User: Here are the target, protein TusB, and a starting nanobody.

Target: MTAIQTLHILNKSPDHPRATRCLEMVAEEDCLLLIGGGVLLLATDNLPGISRVFALTQDLDARGLANLAGNVSAVDYAEMVSLSVQAQRVISW

Nanobody: QVQLQESGGGLVQPGGSLRLSCAASGFTDDDSIMGWVRQAPGEGREWVSAIRLSDGGTYYADSVKGRFTIARDNVKNTLYLLMDSLKSDDTAVYYCARLPLDVDPDSPGEIYWGQGTQVTVSS

A model of the two together, with the target as the first chain:
């Protein structure tokens, strides 16, 4: 299990300025967790430089986003909590 | 303004029970994860249980499944951890924690922590 420096949690849609700001801040040792409207980023090409992306299953299902790119993992609630515990730092955008 | 205040810790014999309480005040968000994190001397912190306030989804660490129950009273804005069948390994400071998930655009969300309450399980 690779260490997580910062877990970035994003609930903003792709057109929101904080989504852009969040994506600029994700470093090599960080992870991105998409929840709520943030999962809509998976329907765009905005994520090619981020190696570890997670998305909450409930939010994917609500939006019909079943086909995930290879760098994207669906997580349930318990896995979301586990990621938050493992990270040195957590930021919600 | 925001506050998390724990209570209910204490000394108990193995096999005993305790109920921890966390009173939350000053929070305006409705989509947060609240839960209990424990830290024994010389060890890292461990989330033992959590609940998502918006939908009631719960998490339990394997070490406490079947023994601990998390519960929320929305009227009192209070989170509980009901701890049964306590073991010496459960000895730790227990912190209430809140991770906002839907934050104001001008303010990043970070985890809020209570002051902690000591739980000691000793024969």
């Amino acid at each position: 299990m690779t260490a997580i420096q910062t877990l970035h949690i994003l609930n903003k849609s792709p057109d929101h300025p904080r989504a852009t700001r969040c994506l600029e801040m994700v470093a090599e040792e960080d992870c991105l967790l998409l929840i709520g409207g943030g999962v809509l980023l998976l329907a765009t090409d905005n994520l090619p430089g981020i190696s570890r992306v997670f998305a909450l299953t409930q939010d994917l299902d609500a939006r019909g986003l079943a086909n995930l790119a290879g760098n994207v993992s669906a997580v349930d609630y318990a896995e979301m909590v586990s990621l938050s515990v493992q990270a040195q730092r957590v930021i919600s955008w | 303004q925001v506050q998390l205040q724990e209570s209910g810790g204490g000394l108990v014999q193995p096999g005993g029970s305790l109920r921890l309480s966390c009173a939350a005040s000053g929070f305006t968000d409705d989509d947060s994860i609240m839960g209990w994190v424990r830290q024994a001397p010389g060890e890292g912190r461990e989330w033992v249980s959590a609940i998502r306030l918006s939908d009631g989804g719960t998490y339990y660490a394997d070490s406490v499944k079947g023994r601990f129950t998390i519960a929320r009273d929305n009227v009192k804005n209070t989170l509980y951890l009901l701890m049964d069948s306590l073991k010496s390994d459960d000895t730790a400071v227990y912190y209430c924690a809140r991770l906002p998930l839907d934050v104001d655009p001008d303010s990043p969300g970070e985890i809020y922590w209570g002051q902690g309450t000591q739980v000691t399980v000793s024969s």

How does the nanobody sit on the target?

Expert: Binder I33, W47, R52 and Y59 cover a target helix running through Y77, M80, V81 and V85. CDR3 follows the target strand from V90 to S92 and reaches N11 and R18, with binder L101 nestled against target I9, I35 and M80. Numbering is sequential along each chain, with no antibody scheme. All structures and binding effects here are computed, and none has been tested experimentally.

User: Predict how P to Y at position 100 affects complex formation.

Expert: Complex formation is predicted to be disfavoured. In CDR3, P100 makes a backbone hydrogen bond to target S92, and the variant cannot be placed reliably. Proline's ring may hold the loop in shape.

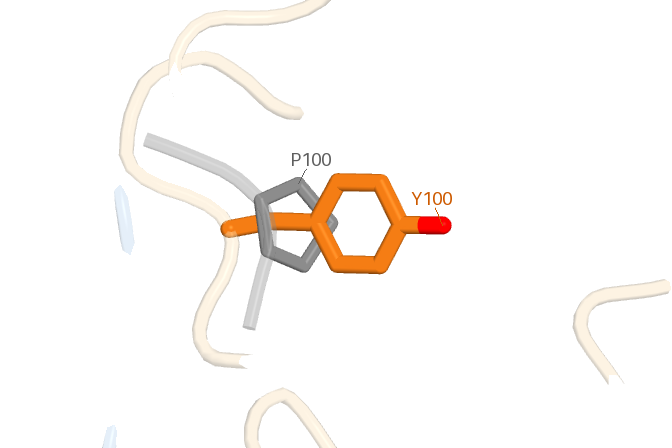
P to Y at position 100, with no target residue near enough to draw; close-ups show old side chains gray, new ones orange and target residues blue. Dashes in these pictures mark polar contacts in a single prediction; a bond that most other predictions lack is treated as absent in the text.

User: What would you anticipate from P to A at position 105, S to I at 107, E to D at 110 and I to P at 111?

Expert: A predicted decline. Among these CDR3 residues, P105 has a backbone hydrogen bond to target R18 and I111 rests on target V90, while the other two only graze the surface. No dependable pose emerges. Proline at 111 could disrupt the fit along the strand, but that swap is not isolated.

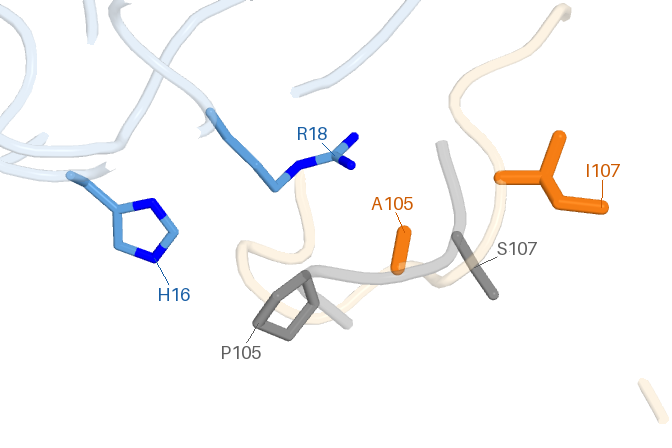
P to A at position 105 and S to I at 107, overlaid on the parent's pose near target H16 and R18.

User: Explain what D to T at position 55 does.

Expert: It impairs predicted binding. D55 in CDR2 has no lasting target contact, and the variant's placement is uncertain, so the contacts offer no explanation.

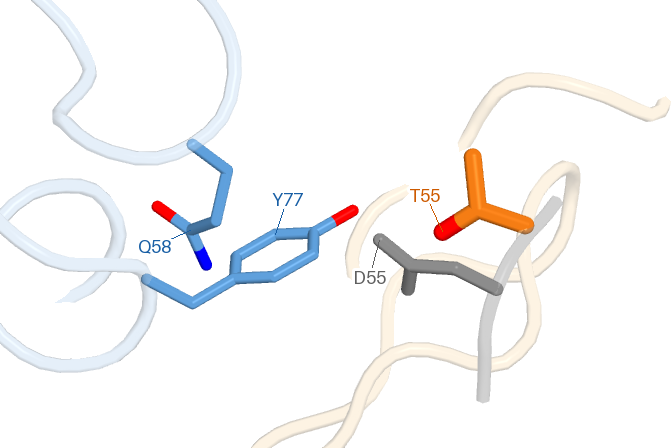
D to T at position 55, with target Q58 and Y77.

User: Predict the outcome of D to G at position 102 with I to S at 111.

Expert: The complex is predicted to be less favoured. Binder D102 hydrogen-bonds to target N11, and I111 covers target V90. The variant has no reliable pose, perhaps because it removes both a polar and a hydrophobic anchor.

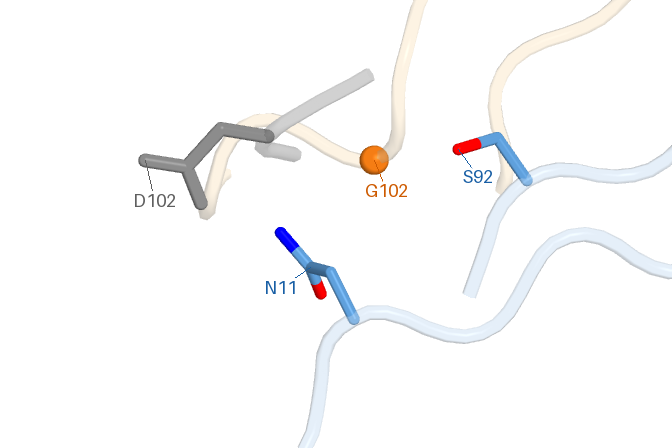
D to G at position 102, with target N11 and S92.

User: What if you tried L to F at position 99 and D to S at 102?

Expert: A decline is expected, so the starting design remains the parent sequence. Binder L99 lies against target V90, and D102 bonds to target N11. Phenylalanine may be too bulky or serine too short, but there is no trustworthy pose to check.

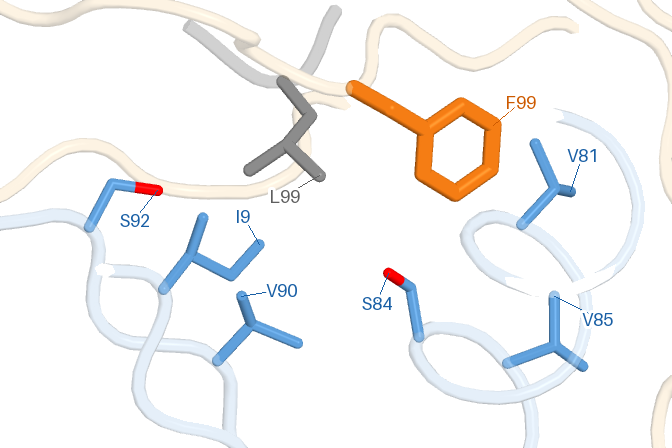
L to F at position 99, with target residues including I9, V81 and V90.

User: What do G to V at position 109 and I to M at 111 do?

Expert: They enhance predicted binding, and both enter the parent sequence. V109 keeps the backbone pairing with target S92. M111 still contacts target V90 and adds a hydrogen bond between their backbones, suggesting a closer fit along the strand. The binder's framework also gains hydrogen bonds, from R45 to target A87 and from W47 to target V81 and S84.

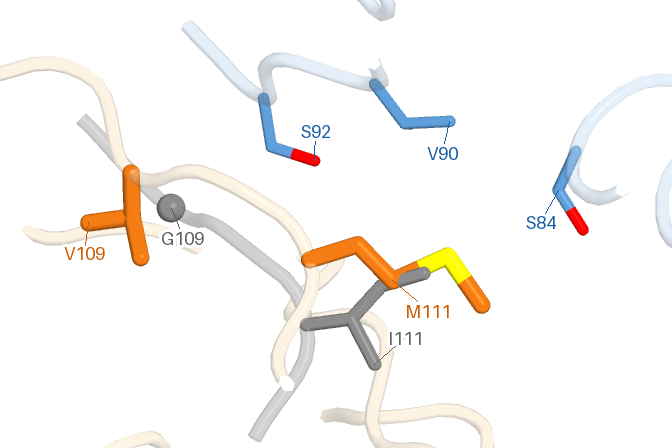
G to V at position 109 and I to M at 111, with target S84, V90 and S92.

User: Predict the effect of M to I at position 111.

Expert: Complex formation is predicted to be disfavoured. M111 both touches and pairs with target V90, and reverting it leaves no convincing pose. This round shows that methionine matters alongside V109, possibly because its unbranched chain fits more easily.

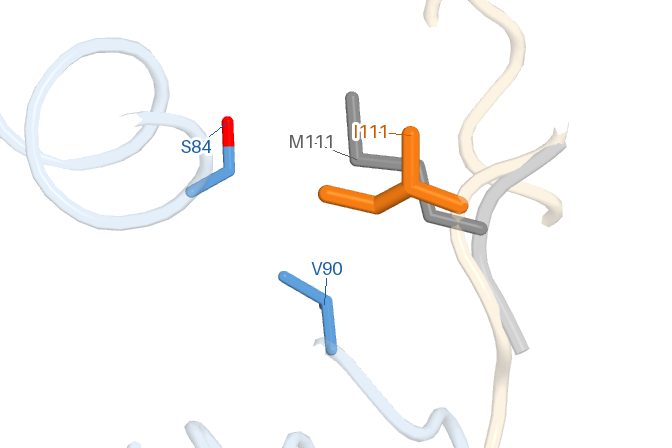
M to I at position 111, overlaid on the parent's pose near target S84 and V90.

User: What would you expect from P to G at position 105?

Expert: A predicted improvement, which is carried forward. The backbone hydrogen bond to target R18 persists, so the contacts do not explain the gain. Removing the ring might let the loop relax.

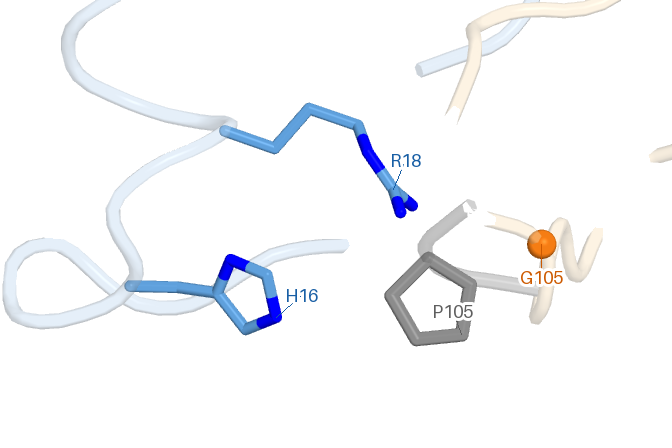
P to G at position 105, with target H16 and R18.

User: Explain what G to Q at position 105 does.

Expert: It leaves predicted binding about the same, and the parent sequence keeps G105. Both residues bond to target R18 through the backbone, which may explain the tolerance.

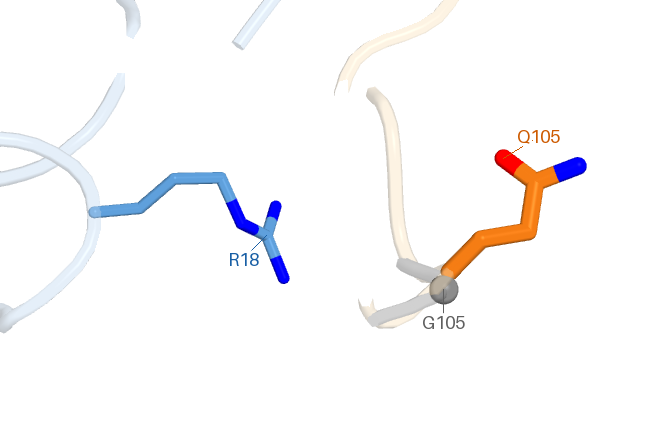
G to Q at position 105, with target R18.

User: Predict the outcome of D to E at position 29, I to M at 33, G to D at 105 and S to E at 107.

Expert: Complex formation is predicted to be far more favoured, and all four swaps join the parent sequence. In CDR1, position 29 still has no steady contact, while M33 keeps target Y77 and M80 but gives up V81. D105 retains the backbone bond to target R18, which E107, like the serine before it, only brushes. Binder Y59 and P108 lose their contacts with target A78 and I91, respectively. Added negative charge near the arginine may help, but the contacts do not account for the gain, and no single swap can be credited.

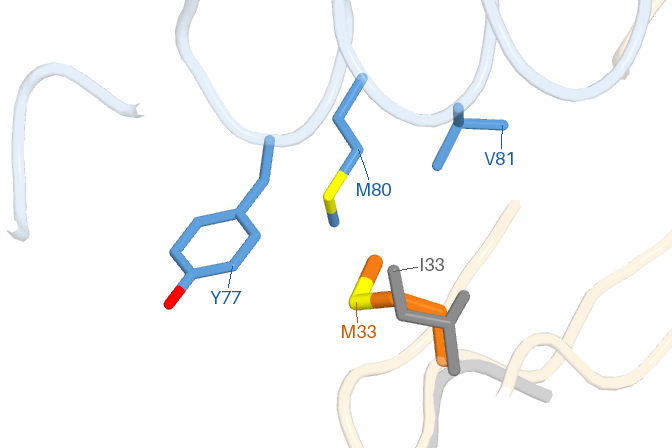
I to M at position 33, with target Y77, M80 and V81.

User: If you tried E to F at position 110, what would you anticipate?

Expert: A large predicted decline. Binder E110 lies against target R89. Phenylalanine keeps that contact, and both it and binder P108 gain target I91. Losing a negative charge beside arginine plausibly outweighs the extra packing.

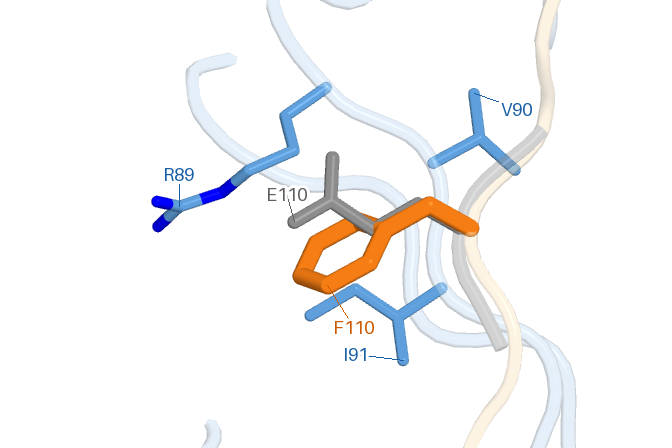
E to F at position 110, with target R89, V90 and I91.

User: Explain the effect of P to G at position 100, L to I at 101, D to Y at 102 and V to D at 109.

Expert: They severely impair predicted binding. In the parent sequence, these residues hydrogen-bond to target N11 and S92, and L101 presses against target I35 and M80. With so many anchors altered and no reliable pose, the cause cannot be narrowed down.

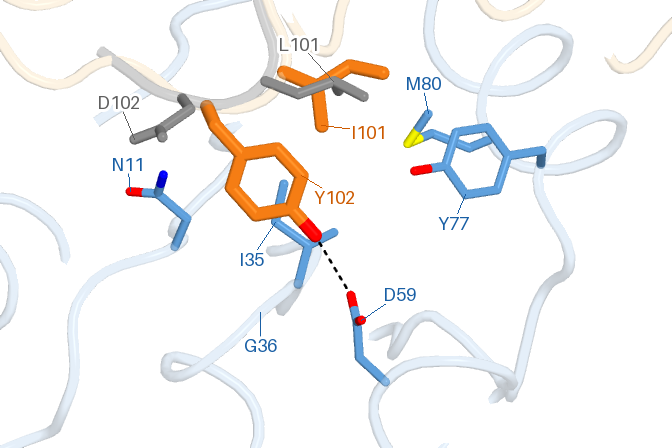
L to I at position 101 and D to Y at 102, with target residues including N11, I35 and M80.

User: Predict the outcome of G to R at position 57 with V to G at 109.

Expert: The complex is predicted to be strongly disfavoured. R57 in CDR2 reaches target Y77, where glycine had no steady contact, and G109 still pairs with target S92. Binder Y59 and L99 gain packing, but V37, V103 and E110 lose contacts with target V85, R18 and R89, respectively. Either swap could be shifting how the binder sits.

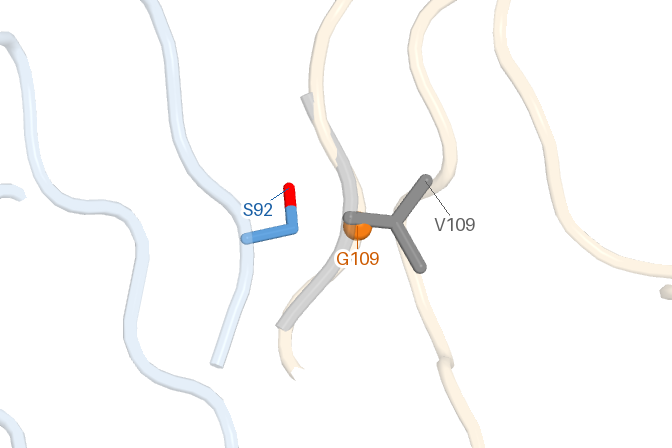
V to G at position 109, with target S92.

User: What would you expect from L to V at position 101 and D to S at 102?

Expert: A steep predicted decline. The hydrogen bonds to target N11 and the packing against I35 and M80 fade to glancing contacts, and binder V103 loses its bond to target R18. The shorter side chains probably cannot reach, though their effects are not separated.

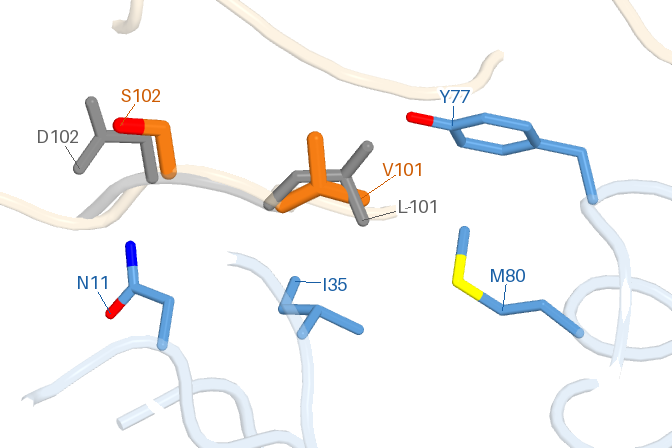
L to V at position 101 and D to S at 102, with target N11, I35, Y77 and M80.

User: What do E to Y at position 29, V to P at 103, P to D at 108 and M to L at 111 do?

Expert: They greatly weaken modelled binding. Position 29 stays out of contact. P103 keeps target K12 and S92 and gains W93, but loses the bond to R18. D108 gives up proline's contact with target W93. L111 loses target S84 and merely skims V90, without the backbone pairing. CDR3's hold appears to loosen, despite added packing by binder Y59 and L99.

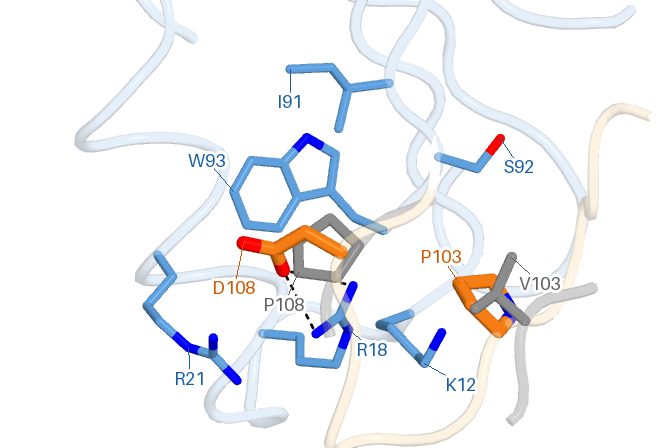
V to P at position 103 and P to D at 108, with target residues including K12, R18 and W93.

User: Predict the effect of L to G at position 101 with V to L at 109.

Expert: Complex formation is predicted to be strongly disfavoured, and no credible pose emerges. Glycine removes the side chain that meets target I35 and M80, a plausible cause, although leucine at 109 could also disturb the pairing with target S92.

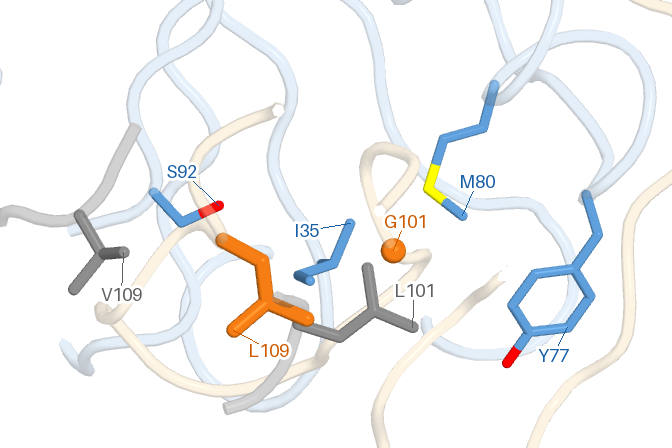
L to G at position 101 and V to L at 109, overlaid on the parent's pose near target I35, Y77, M80 and S92.

User: Which design comes out best, and what does this target want?

Expert: The design from round ten, predicted to bind far better than the start, with a confidently modelled interface. It carries E29, M33, D105, E107, V109 and M111.

Final sequence: QVQLQESGGGLVQPGGSLRLSCAASGFTEDDSMMGWVRQAPGEGREWVSAIRLSDGGTYYADSVKGRFTIARDNVKNTLYLLMDSLKSDDTAVYYCARLPLDVDDDEPVEMYWGQGTQVTVSS

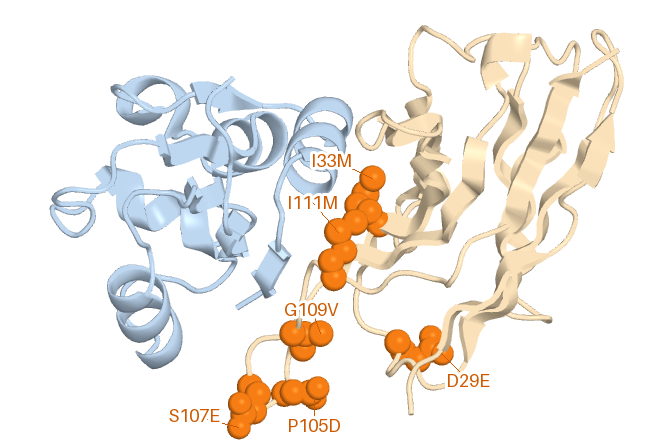
The final complex, with the target pale blue, the binder pale orange and side chains that differ from the start as orange spheres.

The predictions favour a CDR3 that pairs backbone to backbone with target V90 and S92, using valine at binder position 109 and methionine rather than isoleucine at 111. They favour proline at 100, leucine at 101 against target I35 and M80, and aspartate at 102 for target N11, although 101 and 102 only ever change in combination with other swaps. Binder M33, V37, W47, R52 and Y59 cover the target helix with mostly hydrophobic contacts.

Glutamate at binder position 110 appears to suit target R89, and acidic residues at 105 and 107 may suit target R18. The predictions argue against shortening the side chains at 101 and 102, replacing P100 with a bulky aromatic, or trading the charge at 110 for more packing.